Nanobody substitutions at a loop and strand of a bacterial GAF domain

A proline on a surface loop was the most distinctive residue of this site on a bacterial GAF domain-containing protein, and the starting nanobody gathered several side chains around its ring. All the structures and effects here were predicted and judged at the interface by computer, not measured.

Target sequence: MSFELQGSGTYEDVVLQAKALIEDEPELVPNMANLSALLNLTLKNINWVGFYTVQPDGNLLLGPFQGKPACIRIKAGRGVCGTALAEKKTLRVADVHAFPGHIACDSASRAEIVVPVMKDGKVYAVLDVDSPFEDRFTAEDEAFLTKIAALLAGKF

Starting nanobody: QVQLVESGGRLVQTGGSLRLSCAASGDIKDDATLGWFRQAPGKEREFVAAISVDDGSTYYADSVAGRFTISRDNAKNTVALQMNSLKPEDTAIYYCAANQSDSDGRIKAYWGQGTQVTVSS

The two are predicted to dock like this:
Amino acid sequence: MSFELQGSGTYEDVVLQAKALIEDEPELVPNMANLSALLNLTLKNINWVGFYTVQPDGNLLLGPFQGKPACIRIKAGRGVCGTALAEKKTLRVADVHAFPGHIACDSASRAEIVVPVMKDGKVYAVLDVDSPFEDRFTAEDEAFLTKIAALLAGKF
Amino acid sequence: QVQLVESGGRLVQTGGSLRLSCAASGDIKDDATLGWFRQAPGKEREFVAAISVDDGSTYYADSVAGRFTISRDNAKNTVALQMNSLKPEDTAIYYCAANQSDSDGRIKAYWGQGTQVTVSS
């Protein structure tokens, strides 16, 4: 199987590429790194994509990503990522500067979507995508990213 | 449709106290967060404090933590911001905001007209 044009095609095509990319690798760090890279090639007009992992203390730690350096630790309930973790649901935020408790790791970011990586009702990580454009993320983007998060959830 | 009306902004001396109020009406969802943002001249609007409609959890910007207190009267959907130990840096237009899901499932903010707070030396 060839990955020469990774990140191209429909979202359905990219989900298949993501599945193939991670299916034979059991380790979380390589899988998160490759998914971040694939998503960075797929998604237009974003400036950050990556994962935070849930730690034994219940907080988030920076995992693999594409983009500028980011906040290393995020408390549950803080910012978009911490809130998505605490509420166990996807948050699709039109403007992070208007989100209560926003953690401004990169002031250029405007829109953000955070999708929990969940298995059996428990969150193990969050998939986080930022854009410098307000209201960048649509319901179609959310559905796509949810499928990507679900693929990774199978590795926990 | 959400409507937000702020009141209570005025001139106060450094070290003083002030209480802002916001009346929220219309379609306020159970998942909403109500709060305050502020905008100083020549600066971008910034988060100050918020309270969740659902469980009453409170959130504060680091610059105001320990000095400002947000509270909510559930019966009237009013939100108050008690501001103590005021500094000149707190001078800004203070906006009440509601942050909640719209019909498309995205989280958006709804804003009031703002109330001016001026802290003098």
């Amino acid at each position: 199987m060839s990955f020469e044009l990774q990140g191209s095609g429909t979202y359905e095509d990219v989900v298949l590429q993501a599945k193939a990319l991670i299916e034979d690798e059991p380790e979380l760090v390589p899988n998160m790194a490759n998914l971040s890279a694939l998503l960075n090639l797929t998604l237009k007009n974003i400036n950050w994509v990556g994962f935070y992992t849930v730690q034994p203390d219940g907080n988030l730690l920076l995992g693999p990503f594409q983009g500028k350096p980011a906040c290393i630790r995020i408390k549950a309930g803080r910012g978009v990522c911490g809130t998505a973790l605490a509420e166990k649901k996807t948050l699709r935020v039109a403007d992070v500067h208007a989100f209560p408790g926003h953690i401004a790791c990169d002031s250029a970011s405007r829109a953000e979507i955070v999708v929990p990586v969940m298995k059996d009702g428990k969150v193990y990580a969050v998939l986080d995508v930022d854009s410098p454009f307000e209201d960048r993320f649509t319901a179609e983007d959310e559905a796509f990213l949810t499928k990507i998060a679900a693929l990774l959830a199978g590795k926990f | 449709q959400v409507q937000l009306v702020e009141s209570g902004g005025r001139l106060v001396q450094t070290g003083g106290s002030l209480r802002l109020s916001c009346a929220a009406s219309g379609d306020i969802k159970d998942d909403a967060t109500l709060g305050w943002f502020r905008q100083a001249p020549g600066k971008e609007r910034e988060f100050v404090a918020a309270i969740s409609v659902d469980d009453g959890s409170t959130y504060y910007a680091d610059s105001v933590a320990g000095r400002f207190t947000i509270s909510r009267d559930n019966a009237k959907n009013t939100v108050a911001l008690q501001m103590n130990s005021l500094k000149p840096e707190d001078t800004a237009i203070y906006y009440c905001a509601a942050n909640q899901s719209d019909s498309d499932g995205r989280i958006k903010a709804y804003w009031g007209q703002g109330t001016q707070v001026t802290v003098s030396s």

Numbering runs sequentially along each chain, not by an antibody scheme. Nanobody Thr33, Phe47, Ala50 and Asn99 surrounded that proline, target Pro100, while framework residues Phe37 and Trp111 lay against target Ala98. The nanobody's CDR3 loop paired its backbone with target Arg92 and Ala94. Each step modified the best design so far and was compared with it.

Step 1, D104A+R106G, replaced Asp104, which had a backbone hydrogen bond to target Arg92, and Arg106, which formed a salt bridge with target Asp135. It was expected to hurt. No reliable pose emerged, perhaps because the charge pair was gone and glycine loosened CDR3.

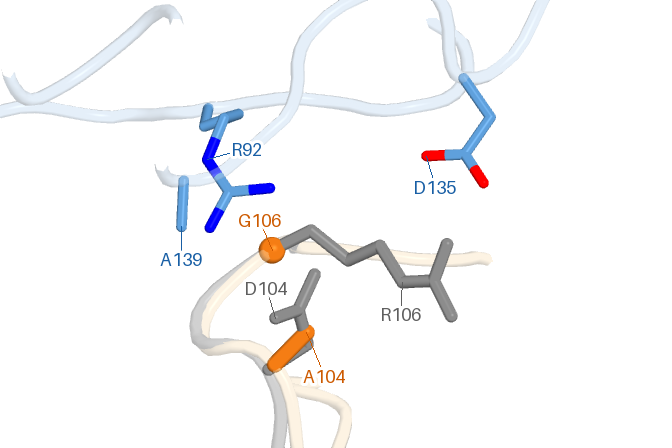
D104A+R106G near target Arg92 and Asp135, with old side chains gray, new ones orange and target residues blue. These views use one predicted model apiece and draw its polar contacts as dashes; only those that persist from model to model count as bonds in the text.

Step 2, Y59F+R106Y, changed Tyr59, which grazed target Gly77 from CDR2, and the salt-bridging Arg106. By the model, binding became less likely. The placement was uncertain, so neither aromatic ring could be singled out.

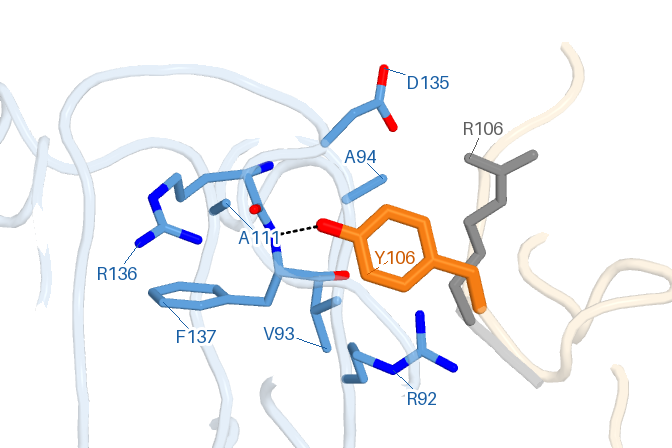
R106Y beside target Arg92, Ala94 and Asp135.

Step 3, Y59V+N99H, altered Tyr59 again, along with Asn99, which touched target Pro100 and hydrogen-bonded to the backbone of target Ala98. The pair was expected to hurt. Histidine may have fitted the loop poorly, though there were no dependable contacts to check.

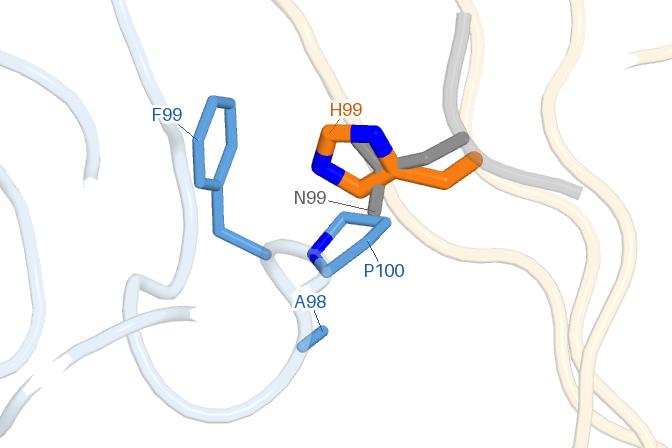
N99H beside target Ala98, Phe99 and Pro100.

Step 4, T33G+N99F, replaced two neighbors of target Pro100, in CDR1 and CDR3. This variant was less likely to bind, by the model, and its pose was unresolved. Glycine plausibly left one side of the proline uncovered.

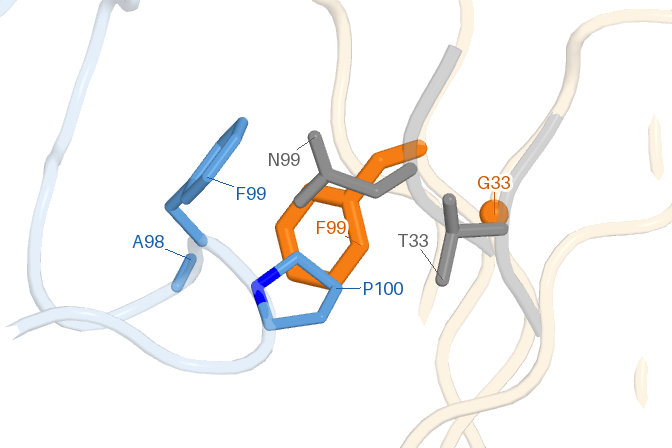
T33G+N99F laid onto the earlier pose, near target Ala98 and Pro100.

Step 5, D104E+G105Y, lengthened Asp104 and filled out Gly105, which respectively bonded to and brushed target Arg92. It was expected to hurt. The model settled on no arrangement, possibly because this turn needed glycine's backbone freedom.

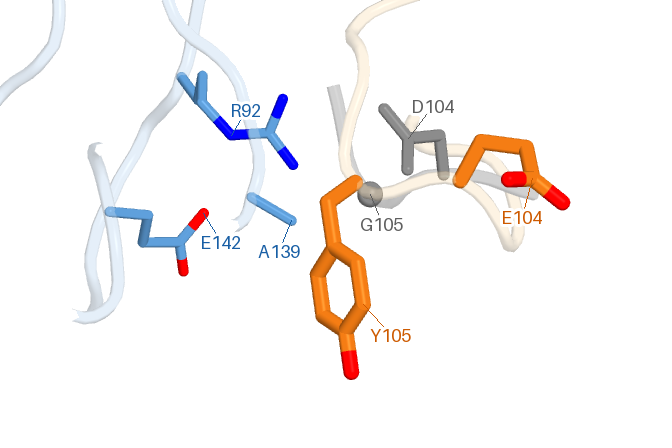
D104E+G105Y laid onto the earlier pose, near target Arg92, Ala139 and Glu142.

Step 6, N99I+I107Y, changed Asn99 at the proline and Ile107, which lay against target Leu91, Val93 and Phe99 while making the backbone pairing. The model rated binding less likely and left the pose in doubt. Tyrosine may have been too large for that hydrophobic patch.

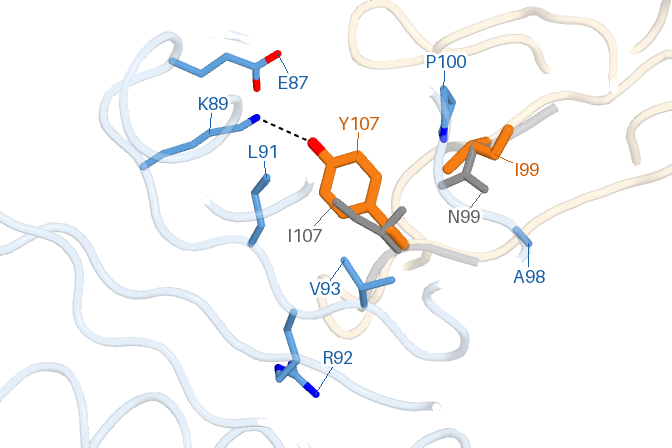
N99I+I107Y near target Leu91, Val93 and Pro100.

Step 7, N99W+R106Q, replaced the side chains bonded to target Ala98 and Asp135. It was expected to hurt. With no trustworthy pose, crowding by tryptophan was only a guess at the cause.

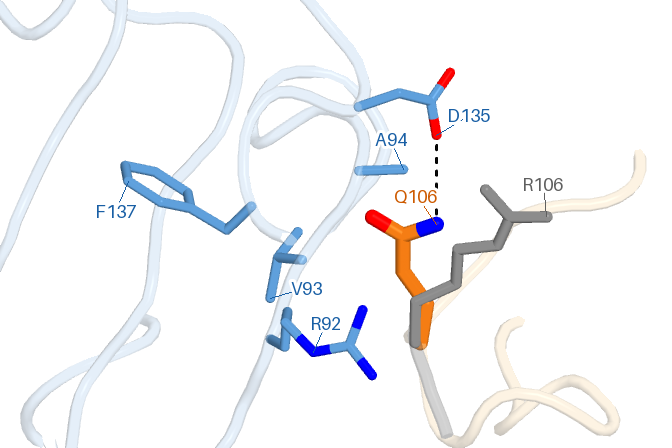
R106Q beside target Arg92, Asp135 and Phe137.

Step 8, D102S+D104G, removed two CDR3 acids: Asp102, which had no steady target contact, and Asp104, the partner of target Arg92. Binding was less likely, by the model. No clear contacts explained this, although a floppier loop could have contributed.

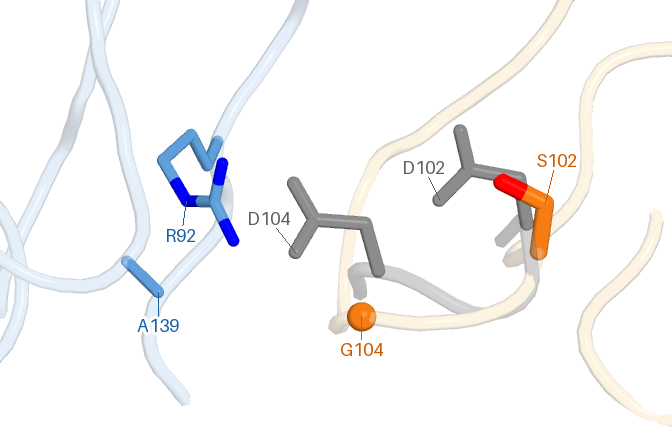
D102S+D104G laid onto the earlier pose, near target Arg92 and Ala139.

Step 9, R106L+I107V, replaced the arginine paired with target Asp135 and shortened the isoleucine on the hydrophobic patch. It was expected to help, and both substitutions were carried forward. Leu106 rested on target Arg92 and Ala94. Val107 kept the backbone pairing and its contacts with target Val93 and Phe99, and touched Arg92 in place of Leu91. Compact nonpolar side chains probably seated CDR3 well enough to outweigh the lost salt bridge, though neither substitution was tested alone.

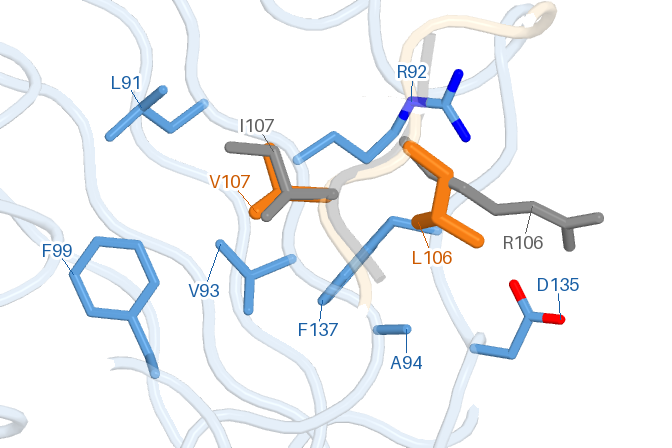
R106L+I107V near target Arg92, Val93, Ala94 and Phe99.

Step 10, T33P+A50R, changed two small residues touching target Pro100. It was expected to hurt badly, and gave no credible pose. Arginine may not have fitted where alanine sat, and proline may have distorted CDR1.

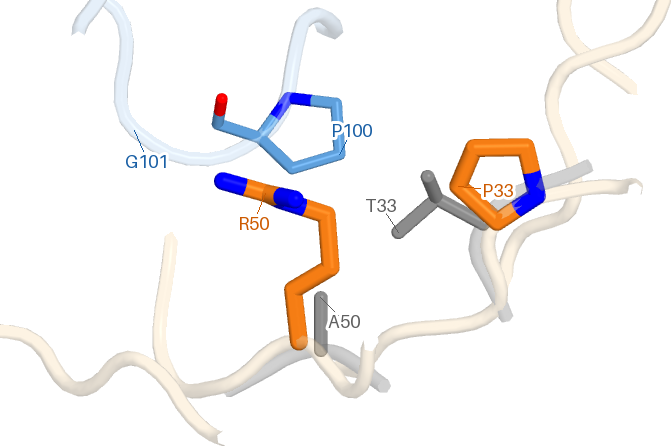
T33P+A50R laid onto the earlier pose, near target Pro100 and Gly101.

Step 11, A50I+L106P, enlarged Ala50 beside target Pro100 and replaced the leucine on target Arg92 and Ala94. By the model, the result was far less likely to bind. Its pose was undetermined, but crowding at 50 or a kink beside the paired backbone could account for the loss.

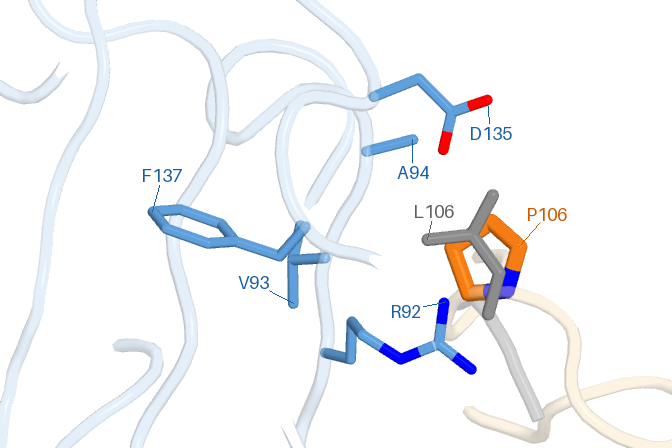
L106P beside target Arg92, Val93 and Ala94.

Step 12, G105E+L106R, put charges at Gly105, which skimmed target Arg92, and Leu106, which rested on it. The pair was expected to hurt greatly. No firm pose showed the old salt bridge returning, and losing either the flexible glycine or the leucine's packing may have mattered.

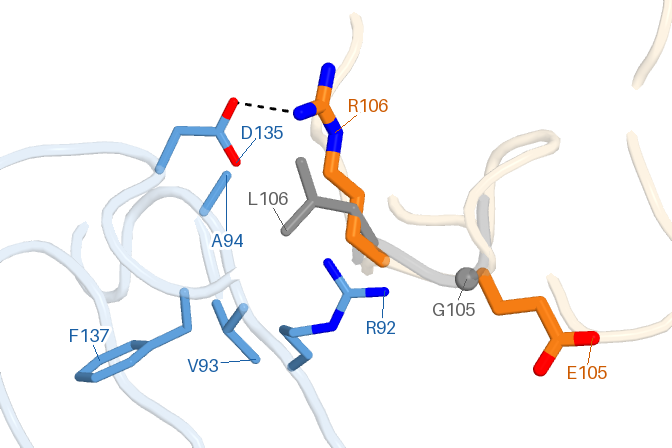
G105E+L106R near target Arg92 and Asp135.

Step 13, D31V+L106D, replaced Asp31, then in a salt bridge with target Lys89, and Leu106 on target Arg92 and Ala94. The model made binding much less likely and could not place the nanobody reliably. Giving up a charge pair and a nonpolar contact together was a plausible cause.

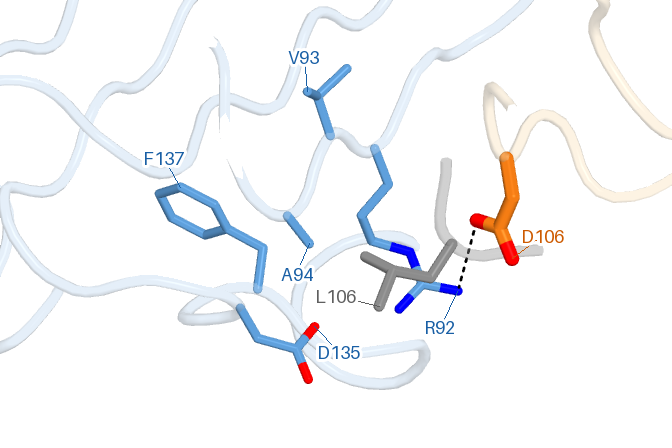
L106D beside target Arg92, Ala94 and Asp135.

Step 14, V107P+K108P, changed the backbone-paired Val107 and its neighbor Lys108, which only brushed target Ala94. It was expected to hurt severely, with no convincing pose. Proline has no backbone NH to donate, so at 107 it probably broke the pairing.

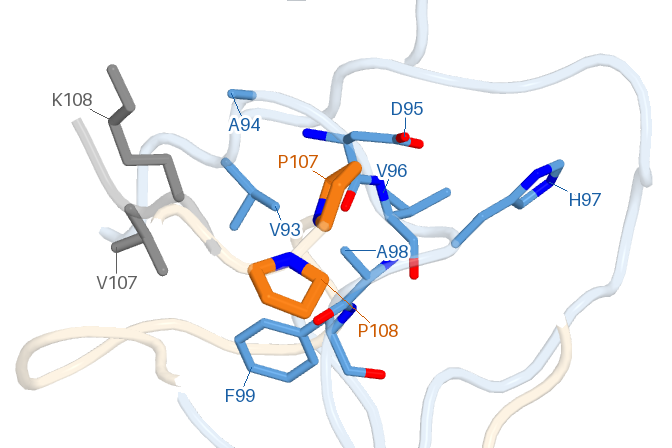
V107P+K108P laid onto the earlier pose, near target Val93, Ala94 and Phe99.

Step 15, N99Q+D104Y, altered the residues hydrogen-bonded to target Ala98 and Arg92. The variant was far less likely to bind, by the model. Its contacts were too uncertain to show whether the longer amide or the bulky ring was responsible.

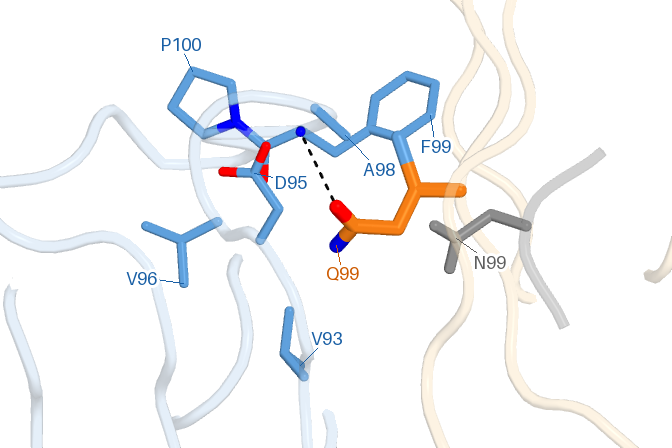
N99Q beside target Ala98, Phe99 and Pro100.

Step 16, L106R+V107L, changed both residues lying along target Arg92 to Ala94. It was expected to hurt a great deal, and the pose was unsettled. Arginine may have forfeited the packing at 106, while leucine at 107 lacked the beta-branching that favors an extended backbone.

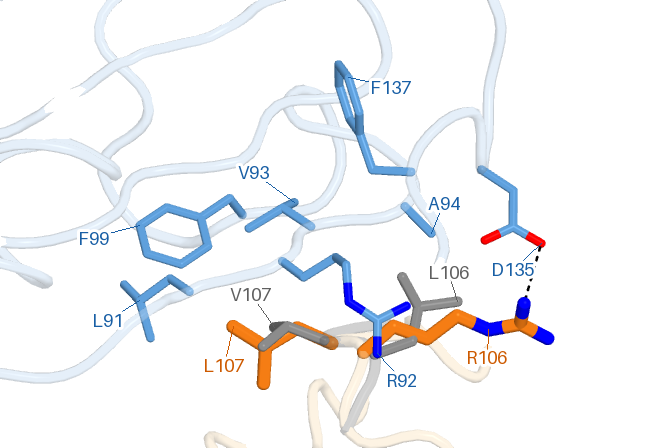
L106R+V107L near target Arg92, Val93, Phe99 and Asp135.

Step 17, T33W+N99I, replaced Thr33 and Asn99, both against target Pro100, with Asn99 also bonded to target Ala98. By the model, this design was more likely to bind, and it became the best design so far. Trp33 and Ile99 both met the proline, the hydrogen bond disappeared, and nanobody Tyr59 gained contact with target Pro100 and Gly101. Aromatic rings pack well against proline, so a fuller nonpolar enclosure was the likely benefit. N99I had also appeared in the unfavorable step 6, a reminder that a pair's result need not apply to each member.

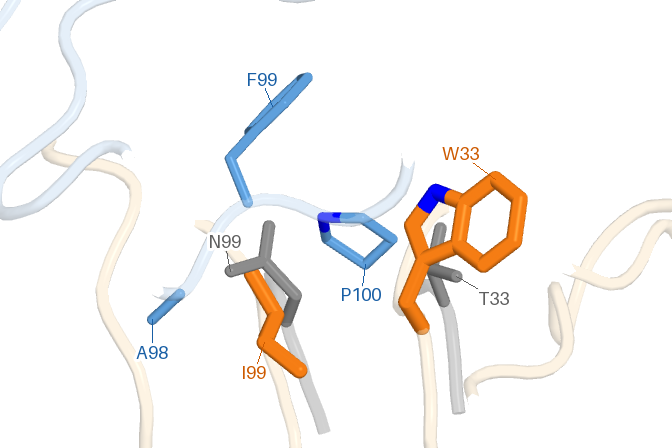
T33W+N99I near target Ala98, Phe99 and Pro100.

Step 18, W33Y+Y59L, exchanged Trp33 on target Pro100 and Tyr59, by then against target Arg78, Pro100 and Gly101. It was expected to help, and both substitutions were kept. Tyr33 stayed on the proline and added a hydrogen bond to target Glu87. Leu59 retained its predecessor's contacts, and nanobody Phe47 regained contact with target Gly101. The new hydrogen bond may explain the gain, but its effect could not be separated from that of the smaller residue at 59.

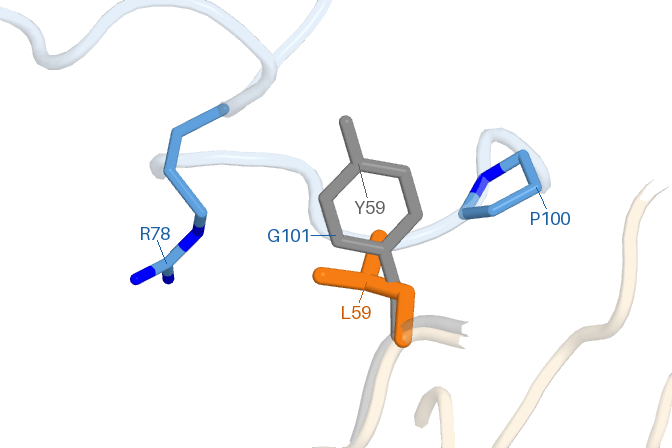
Y59L near target Arg78, Pro100 and Gly101, with the old nanobody laid onto the new pose.

The best design overall carried T33Y+Y59L+N99I+R106L+I107V. By the model, it was far more likely to bind than the start, and its interface was predicted with confidence.

Final nanobody: QVQLVESGGRLVQTGGSLRLSCAASGDIKDDAYLGWFRQAPGKEREFVAAISVDDGSTLYADSVAGRFTISRDNAKNTVALQMNSLKPEDTAIYYCAAIQSDSDGLVKAYWGQGTQVTVSS

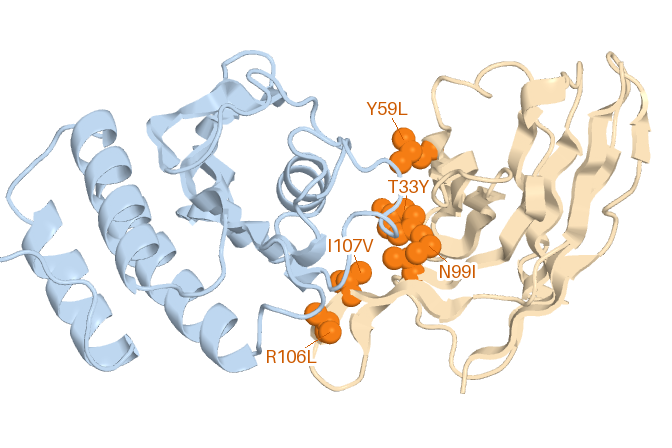
The final complex, with the target pale blue, the nanobody pale orange and side chains that differ from the start as orange spheres.

For this target, the predictions favored a largely nonpolar cup around its Pro100. On the nanobody, that meant Phe47, a small Ala50, aliphatic residues at 59 and 99, and an aromatic at 33, where tyrosine also reached target Glu87. Nanobody Phe37 and Trp111 covered target Ala98, though like Phe47 they were never varied. The predictions also favored CDR3 backbone pairing with target Arg92 and Ala94, with leucine at 106 and a compact, beta-branched valine at 107. Nanobody Asp31 and Asp104 supplied polar links to target Lys89 and Arg92.

The model disfavored variants with proline in the paired stretch of CDR3, larger residues at 50, tyrosine or leucine at 107, a charge in place of Leu106, or replacements of Asp104 and Gly105. Because substitutions always came in pairs, these cautions rest on combinations rather than on single residues.